Substitutions in a nanobody directed at a thymidylate kinase-like domain

The surface covered by the binder lay mainly along a helix near the C-terminus of the target, a thymidylate kinase-like domain-containing protein from Bacteroidota. It extended onto the tail following that helix and a patch from near the N-terminus. The binder was a nanobody of 114 residues, numbered here sequentially along the chain rather than by an antibody scheme.

Target sequence: MKKIICITGLDGVGKSTLTDALAQQLPGAQPVNIWDLFESQAPCLPFKSKRDIDDFLCLLTPGSRLLFLAHALKYAVDTALQSDASILVMNAYFYKYFATEKALGAAADLITSLQKNFPRPDVVIQLTLPPSMAAKRKKTFSRYECGLSQKPDNEGFIAFQQKAQQAWEGFDKTGWHFLDARKMPKDLLGEALGIISQNIDIGL

Starting nanobody: QVQLVESGGGLVQVGGSLRLSCVVSGSVEDLILMGWYRQAPGKRREMVADILESGKAYYAGSVKGRFTISRDNAKKTSYLQMNNVKPEDTGVYYCRLFATKGYWGQGTQVTVSS

Predicted complex (target, then binder):
């Protein structure tokens, strides 16, 4: 049976870097990203860049955006579950997107219902970083990360991510692990590997 | 070329103690996580303990409180102090290194006798 590791947290905390590093270190591991659909040779969605995806999300109504994100997440997960990988490393997973959508006003009962369609991770690691520090790490800001702002900027990012932090409190975090993203990438990788080794069989 | 050499294995009586050592030699950068795994006859290889450069350690539940992992960063060496050993601790103990990639040692036999 496949093992599922989830690296999650607010925007800008370094999830992709840690996810990719873990996938390289763990035998039989594969990263899983919401937008994997667009990287297939025959994608269903006509997006060529992250900016295209951001623009599209900003055109959607709250209900349609939530369903679109759930669709993209479900495709990525279902496809990865059918792969030869023994370990899946989820980048952000539904936690980040559903917390963001709750902060944007999505219906809580719809979010709860959609979550039931996703496998529970064997290990969840949440990266923590104050939004002000996360903002300093970013070269550009998407509108989605800034609450669909017409003019995404540093202040808008900080304000919205602080709002999104409140939505994260709605998850049952029993058994979750927390890593301070102020640490150097090598130290974060080592701690994540130690947590994973202690909690799941990572193969030989 | 990177080599991991275990030492200190052998026969130990139930309730006794044993100390294993693993020396990393060769040109290797960033010894991120050093650790010990074990394999009993007919069983899968299982994690025993891991330790970061900072000294933060992780243990399997079956050994917590009895085994202690430590490392000497200057000597590129990890140590596993095994106290109050039990028959189920019998097996081949492998040094593990997470660096730029993963490395294994050749293993050292530990046999717990009554």
């Amino acid at each position: 049976m496949k093992k599922i590791i989830c690296i999650t947290g607010l925007d800008g905390v370094g999830k992709s870097t840690l996810t990719d590093a873990l996938a390289q270190q763990l035998p039989g591991a594969q990263p899983v990203n919401i937008w994997d659909l667009f990287e297939s040779q025959a994608p269903c969605l006509p997006f060529k860049s992250k900016r295209d995806i951001d623009d599209f999300l900003c055109l959607l109504t709250p209900g349609s955006r939530l369903l679109f994100l759930a669709h993209a997440l479900k495709y990525a997960v279902d496809t990865a579950l059918q792969s030869d990988a023994s370990i899946l490393v989820m980048n952000a997973y539904f936690y980040k997107y559903f917390a963001t959508e709750k902060a944007l006003g999505a219906a809580a009962d719809l979010i709860t219902s959609l979550q039931k369609n996703f496998p529970r991770p064997d290990v969840v690691i949440q990266l923590t970083l104050p939004p002000s520090m996360a903002a300093k790490r970013k070269k550009t800001f998407s509108r989605y990360e800034c609450g669909l702002s017409q003019k995404p900027d540093n202040e808008g990012f900080i304000a919205f991510q602080q709002k999104a932090q409140q939505a994260w409190e709605g998850f049952d975090k029993t058994g979750w692990h927390f890593l301070d993203a102020r640490k150097m990438p090598k130290d974060l990788l080592g701690e994540a590997l130690g947590i994973i080794s202690q909690n799941i069989d990572i193969g030989l | 070329q990177v080599q991991l050499v275990e030492s200190g294995g052998g026969l130990v009586q139930v309730g006794g103690s044993l100390r294993l050592s693993c020396v990393v030699s060769g040109s290797v950068e960033d010894l991120i996580l050093m650790g010990w795994y074990r394999q009993a006859p007919g069983k899968r290889r299982e994690m025993v303990a891991d330790i970061l450069e900072s000294g933060k350690a992780y243990y399997a539940g079956s050994v917590k409180g009895r085994f202690t992992i430590s490392r000497d960063n200057a000597k590129k060496t990890s140590y596993l102090q095994m106290n109050n050993v039990k028959p189920e601790d019998t097996g081949v103990y492998y040094c593990r290194l997470f660096a730029t990639k993963g490395y294994w040692g050749q293993g050292t036999q530990v046999t717990v006798s009554s």

All structures, and all verdicts on whether binding rose, fell or held, were computed rather than measured. Each mutant was made from, and compared with, the best design up to that point, called the baseline.

1. Y58M+Y59I replaced neighbouring tyrosines in the binder's CDR2. Tyr58 had rested against the target's Gly194, Ile195 and Gln198, while Tyr59 made a backbone hydrogen bond to Gln198. Given this pair, the binder was predicted to bind far worse, and no reliable pose emerged. Glycine leaves an open patch on a helix that a flat ring can cover, so losing Tyr58 was a plausible cause, although the substitutions were not separated.

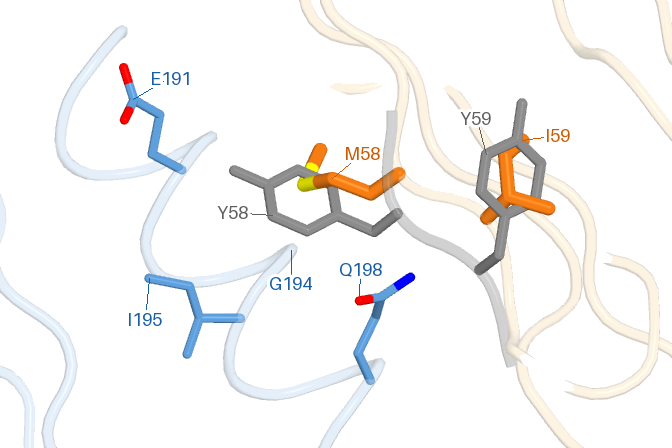
Y58M+Y59I near the target's Glu191, Gly194, Ile195 and Gln198, with old side chains in gray, new ones in orange and target residues in blue. These views use one predicted model apiece and draw its polar contacts as dashes; the text goes by what most predictions agree on, which may be fewer bonds.

2. Y58N+A99N changed the same Tyr58 together with Ala99 in CDR3, whose backbone was hydrogen-bonded to the target's Gln25. With both, the binder appeared in the model to bind far less tightly, and it could not be placed with confidence. Small, polar asparagine would cover the helix poorly, but either substitution could have been responsible.

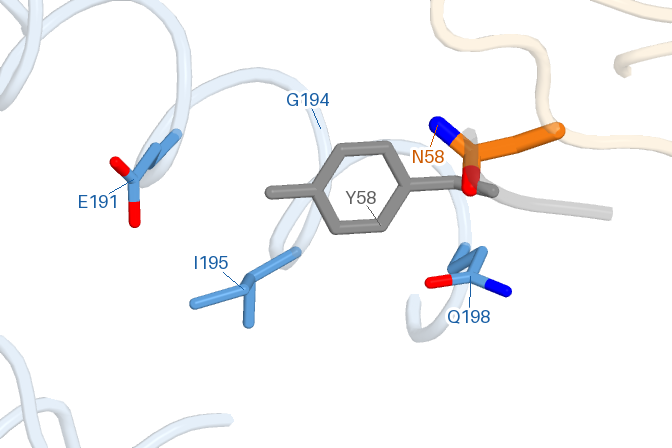
Y58N beside the target's Glu191, Gly194, Ile195 and Gln198.

3. A57S+G102P altered Ala57 in CDR2, which had no persistent target contact, and Gly102 in CDR3, which only grazed the target's Gln25. In essence, the pair pushed predicted binding upward, and it became the baseline. Ser57 remained clear of the target and Pro102 still only brushed Gln25, so contacts did not explain the gain. Proline may have stiffened the loop, although its share could not be distinguished from that of serine.

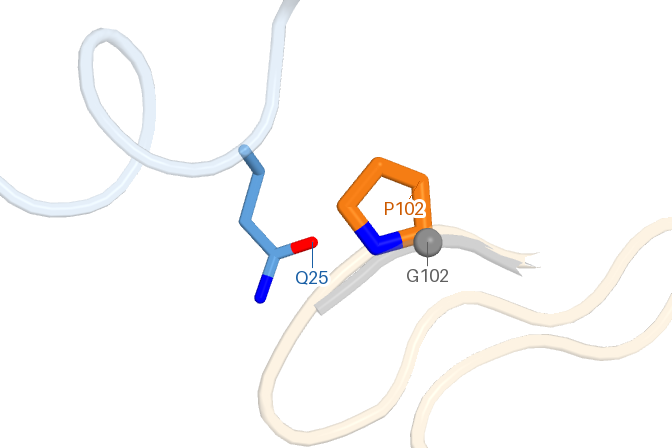
G102P near the target's Gln25.

4. K101G removed a CDR3 side chain that had made marginal contact with the target's Gln25. According to the model, it probably impaired recognition of the target, and it was not kept. Gly101 had the same faint contact. The cost may instead have come from glycine's flexibility, since a looser loop gives up more freedom on binding.

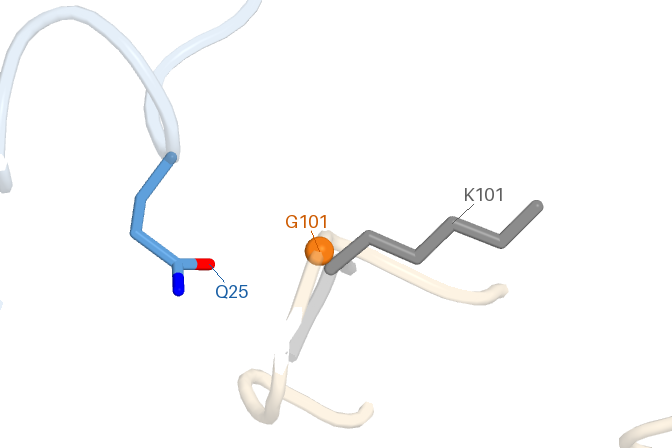
K101G near the target's Gln25.

5. E53Y+F98T replaced Glu53 in CDR2, which formed a salt bridge with the target's Lys186, and Phe98 in CDR3, which lay against Gln25 and Leu193. Introduced into the baseline, the pair severely impaired modelled binding. Tyr53 found no lasting partner, whereas Thr98 kept the phenylalanine's neighbours. The binder gained hydrogen bonds from Asp50 to Ser197 and from the Thr100 backbone to Gln25, but lost Tyr37's bond to Ser197 and Arg96's contact with Leu204. The missing charge pair, thinner hydrophobic cover over Leu193, or both could account for the decline.

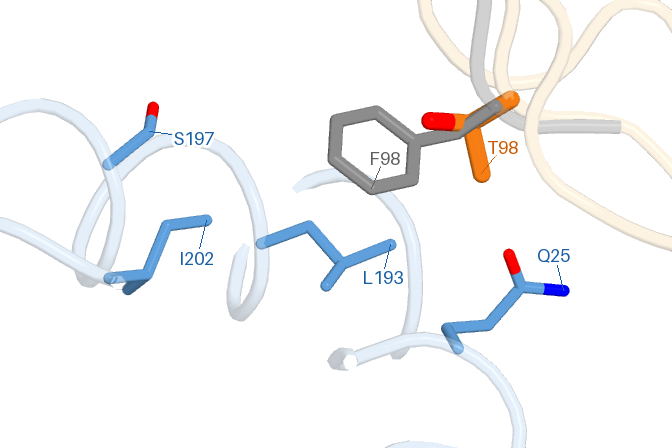
F98T among the target's Gln25, Leu193, Ser197 and Ile202.

6. D30P changed a CDR1 aspartate that both leaned on the target's Lys186 and formed a salt bridge with it. Under this substitution, predicted affinity moved upward, and the mutant became the baseline. Pro30 still touched Lys186, although the salt bridge was gone, as was the contact of the binder's Ile32 with that lysine. Exposed salt bridges often contribute little because water competes for both charges, and a proline restraining CDR1 may have been worth more.

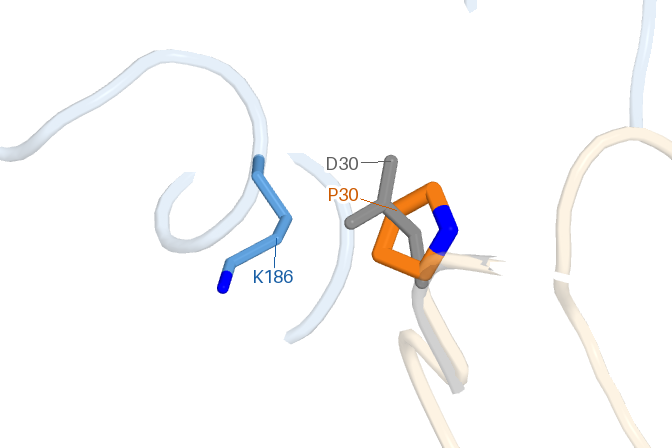
D30P beside the target's Lys186.

7. L52F+F98Y enlarged Leu52 in CDR2, which sat against the target's Gly190 and Glu191, and added a hydroxyl to Phe98, which contacted Gln25 and Leu193. A binder carrying both was expected to bind far worse, and its pose was uncertain. A ring at position 52 may have been too bulky so near the helix backbone, or the hydroxyl may have been unwelcome beside Leu193.

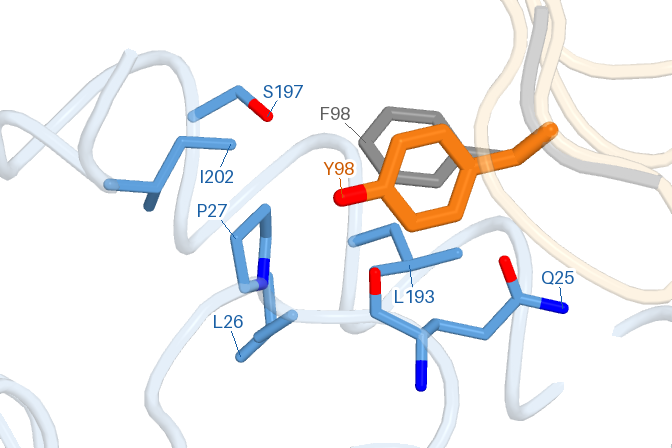
F98Y laid onto the earlier design's pose, with the target's Gln25, Leu26, Pro27, Leu193, Ser197 and Ile202.

8. P30D+L52F restored aspartate where Pro30 touched the target's Lys186, and again replaced Leu52 over Gly190 and Glu191. With this pair, the binder appeared in the prediction to bind far less tightly, again without a dependable pose. Asp30 had been compatible with a defined interface earlier, so suspicion fell on Phe52, shared with the previous mutant, though it was never tested alone.

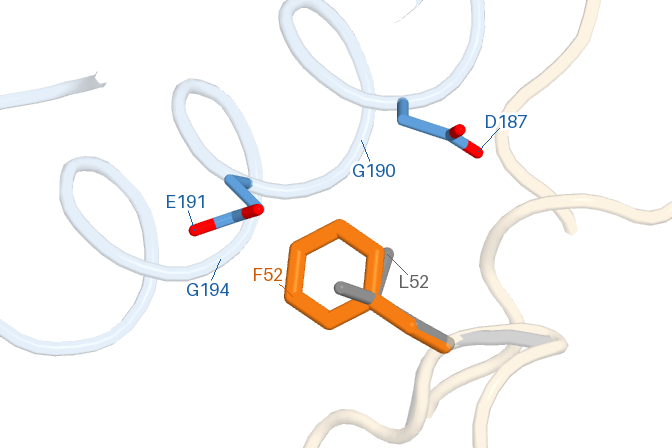
L52F laid onto the earlier design's pose, with the target's Asp187, Gly190, Glu191 and Gly194.

9. P30D+L31M combined the same reversion beside the target's Lys186 with a change to Leu31 in CDR1, which had no regular target contact. Overall, the pair pushed computed binding sharply downward. Asp30 regained its salt bridge, Met31 stayed off the target, and the binder's Ile32 shifted from Leu189 to Lys186. In CDR3, the Thr100 backbone bonded to Gln25 while Pro102 lost its contact there. The result agreed with a preference for proline at position 30, although Met31 may also have disturbed the loop.

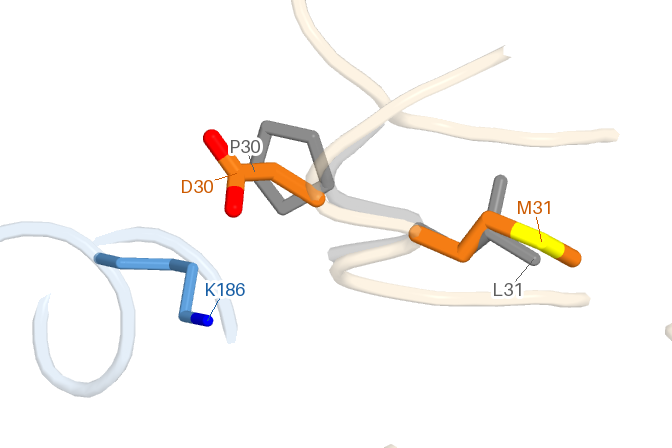
P30D+L31M near the target's Lys186.

10. L52T+T100D shortened Leu52, over the target's Gly190 and Glu191, and placed a charge on CDR3 residue 100, which only skimmed Gln25. By the model's account, the pair probably enhanced recognition, and it became the baseline. Both new residues kept their predecessors' contacts. The binder's Lys56 now also lay against Glu191, while Glu53 came near the like-charged Asp187. A compact threonine may have let CDR2 settle against the helix, but a contribution from Asp100 could not be excluded.

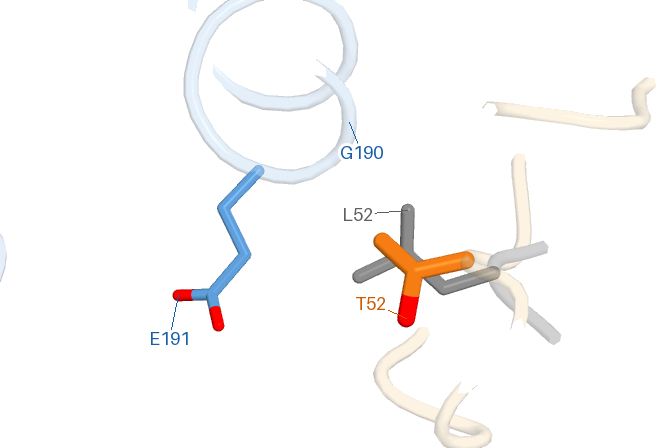
L52T against the target's Gly190 and Glu191.

11. Y58L changed only Tyr58, which in this baseline covered the target's Glu191, Gly194, Ile195 and Gln198 and hydrogen-bonded to the Glu191 backbone. Swapped into the baseline, it greatly weakened predicted binding. Leu58 reached only Gly194. The binder's Leu33 gained contact with Gly190 and Glu53 with Lys186, but the framework salt bridge from Arg44 to Asp201 disappeared. Hydrophobicity alone seemed insufficient without the breadth of the ring.

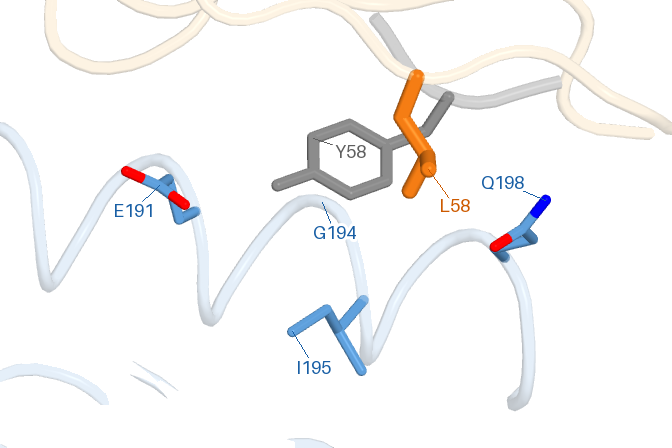
Y58L with the target's Glu191, Gly194, Ile195 and Gln198.

12. Y58R+R96A put arginine in place of Tyr58 on that same patch and truncated Arg96 in CDR3, which lightly touched the target's Pro27. Under these substitutions, predicted affinity moved steeply downward, and no trustworthy pose was obtained. Loss of the ring was again a candidate explanation, here confounded with the loss of Arg96.

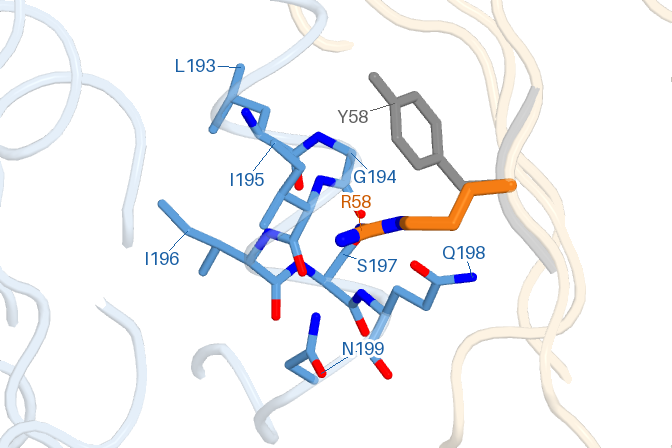
Y58R laid onto the earlier design's pose, with the target's Leu193 through Asn199.

13. Y58R alone replaced the tyrosine spanning the target's helix from Glu191 to Gln198. Given only this substitution, the binder was still predicted to bind far worse, so R96A was not needed for a large loss. Arg58 touched Gly194 and Ile195 and hydrogen-bonded to the Gly194 backbone and Gln198. Elsewhere, the binder's Ile32 met Gln25, Leu33 met Gly190 and Tyr37 met Ser197, while Arg44 lost Asp201, Met47 lost Ser197 and Thr52 lost Gly190. New hydrogen bonds apparently could not replace a rigid ring that helped to seat the binder.

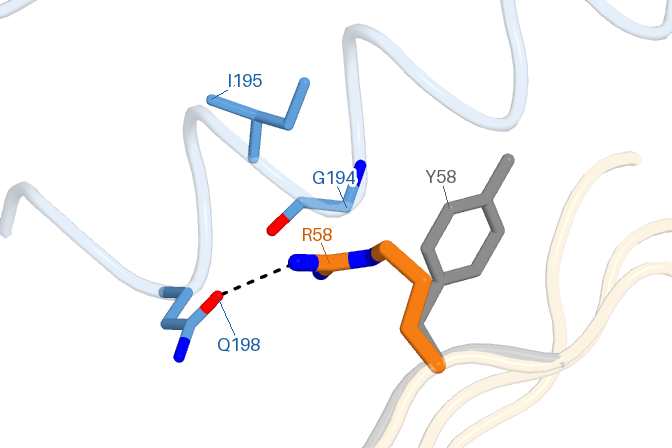
Y58R with the old binder laid onto the new pose, beside the target's Gly194, Ile195 and Gln198.

14. T52I+Y58F made Thr52, over the target's Gly190 and Glu191, more hydrophobic and removed the hydroxyl from Tyr58, which was bonded to the Glu191 backbone. With the pair, the binder appeared in the model to bind about as tightly, and the baseline was retained. Ile52 kept the same contacts. Phe58 covered Glu191, Gly194 and Ile195 without the hydrogen bond or the Gln198 contact, and the binder's Lys56 approached the like-charged Lys183. The ring therefore seemed more important than its hydroxyl, unless Ile52 had offset a loss.

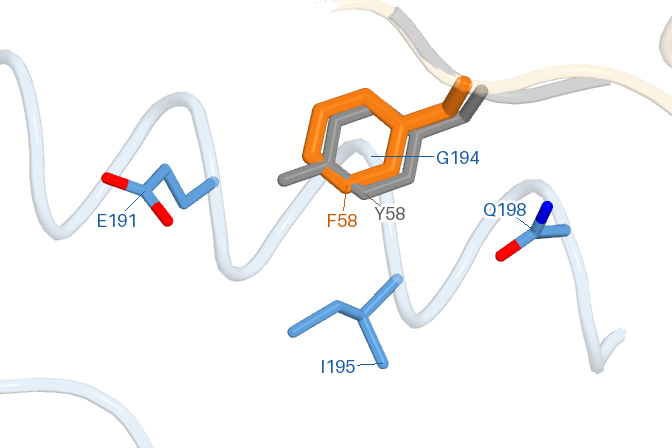
Y58F with the target's Glu191, Gly194, Ile195 and Gln198.

15. I32L exchanged the CDR1 isoleucine resting on the target's Leu189 for its isomer. In effect, it left predicted binding where it was, and it was not adopted. Leu32 touched both Lys186 and Leu189, and the binder's Leu33 gained contact with Gly194. Either aliphatic shape seemed adequate here, and the added contacts brought no evident benefit.

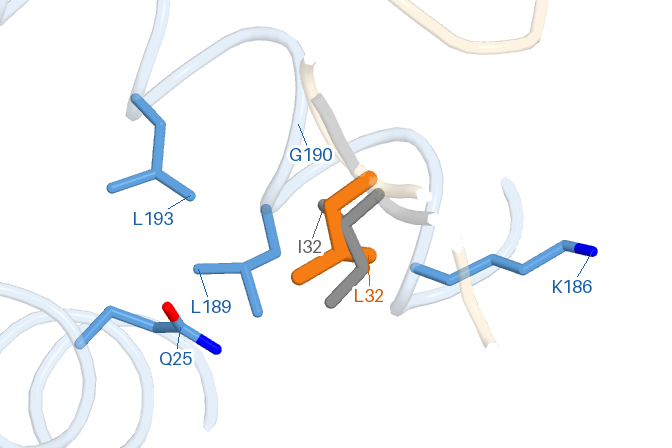
I32L among the target's Gln25, Lys186, Leu189, Gly190 and Leu193.

16. L33I+Y59S altered Leu33 in CDR1, which lay on the target's Leu193, and Tyr59, whose backbone bonded to Gln198. According to the model, the pair probably impaired recognition severely, and no credible pose was found. Isoleucine's branching may have spoiled the fit against Leu193. Alternatively, although serine can make the same backbone bond, the Tyr59 side chain may have supported the local fold.

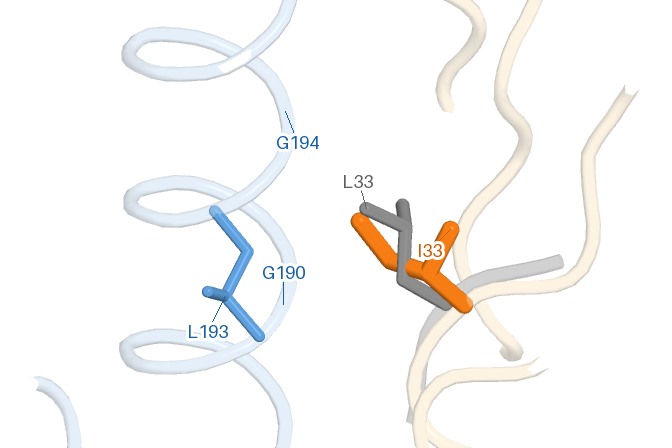
L33I near the target's Gly190, Leu193 and Gly194.

The best design overall was mutant 10, carrying D30P+L52T+A57S+T100D+G102P. It had a confidently modelled interface and was predicted to bind far better than the starting nanobody.

Final nanobody: QVQLVESGGGLVQVGGSLRLSCVVSGSVEPLILMGWYRQAPGKRREMVADITESGKSYYAGSVKGRFTISRDNAKKTSYLQMNNVKPEDTGVYYCRLFADKPYWGQGTQVTVSS

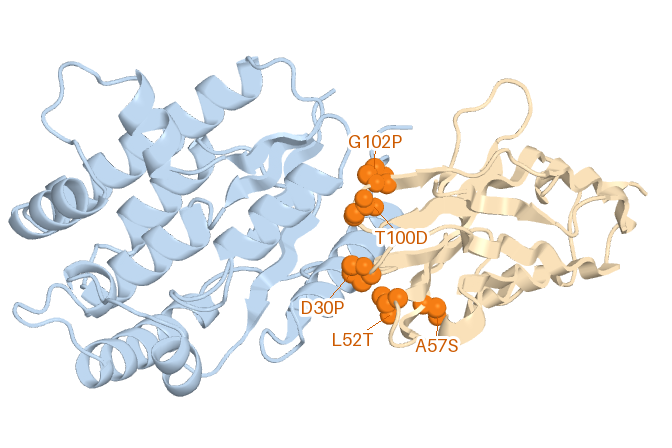
The final complex, with the target in pale blue, the binder in pale orange and side chains that differ from the start as orange spheres.

Taken together, the predictions favored an aromatic ring at binder position 58, over the target's Gly194 and Ile195, and a non-aromatic residue such as threonine or isoleucine at 52, over Gly190 and Glu191. They favored proline at 30, beside Lys186, and accepted isoleucine or leucine at 32, on Leu189. Leu33 and Phe98 covered Leu193, while the framework residues Met47, Arg45 and Trp104 covered Ser197, Gln198 and Leu204. The final interface also included salt bridges from the binder's Glu53, Lys56 and Arg44 to Lys186, Glu191 and Asp201, respectively, a hydrogen bond from Asp50 to Ser197, and backbone bonds from Tyr59 to Gln198 and Ala99 to Gln25, although none was tested in isolation. The predictions disfavored non-aromatic residues at 58, glycine at 101 and, on the evidence of paired substitutions only, phenylalanine at 52 and changes at 33, 53, 59 and 98. Close coverage of the helix and restrained loops appeared to matter more than additional polar contacts.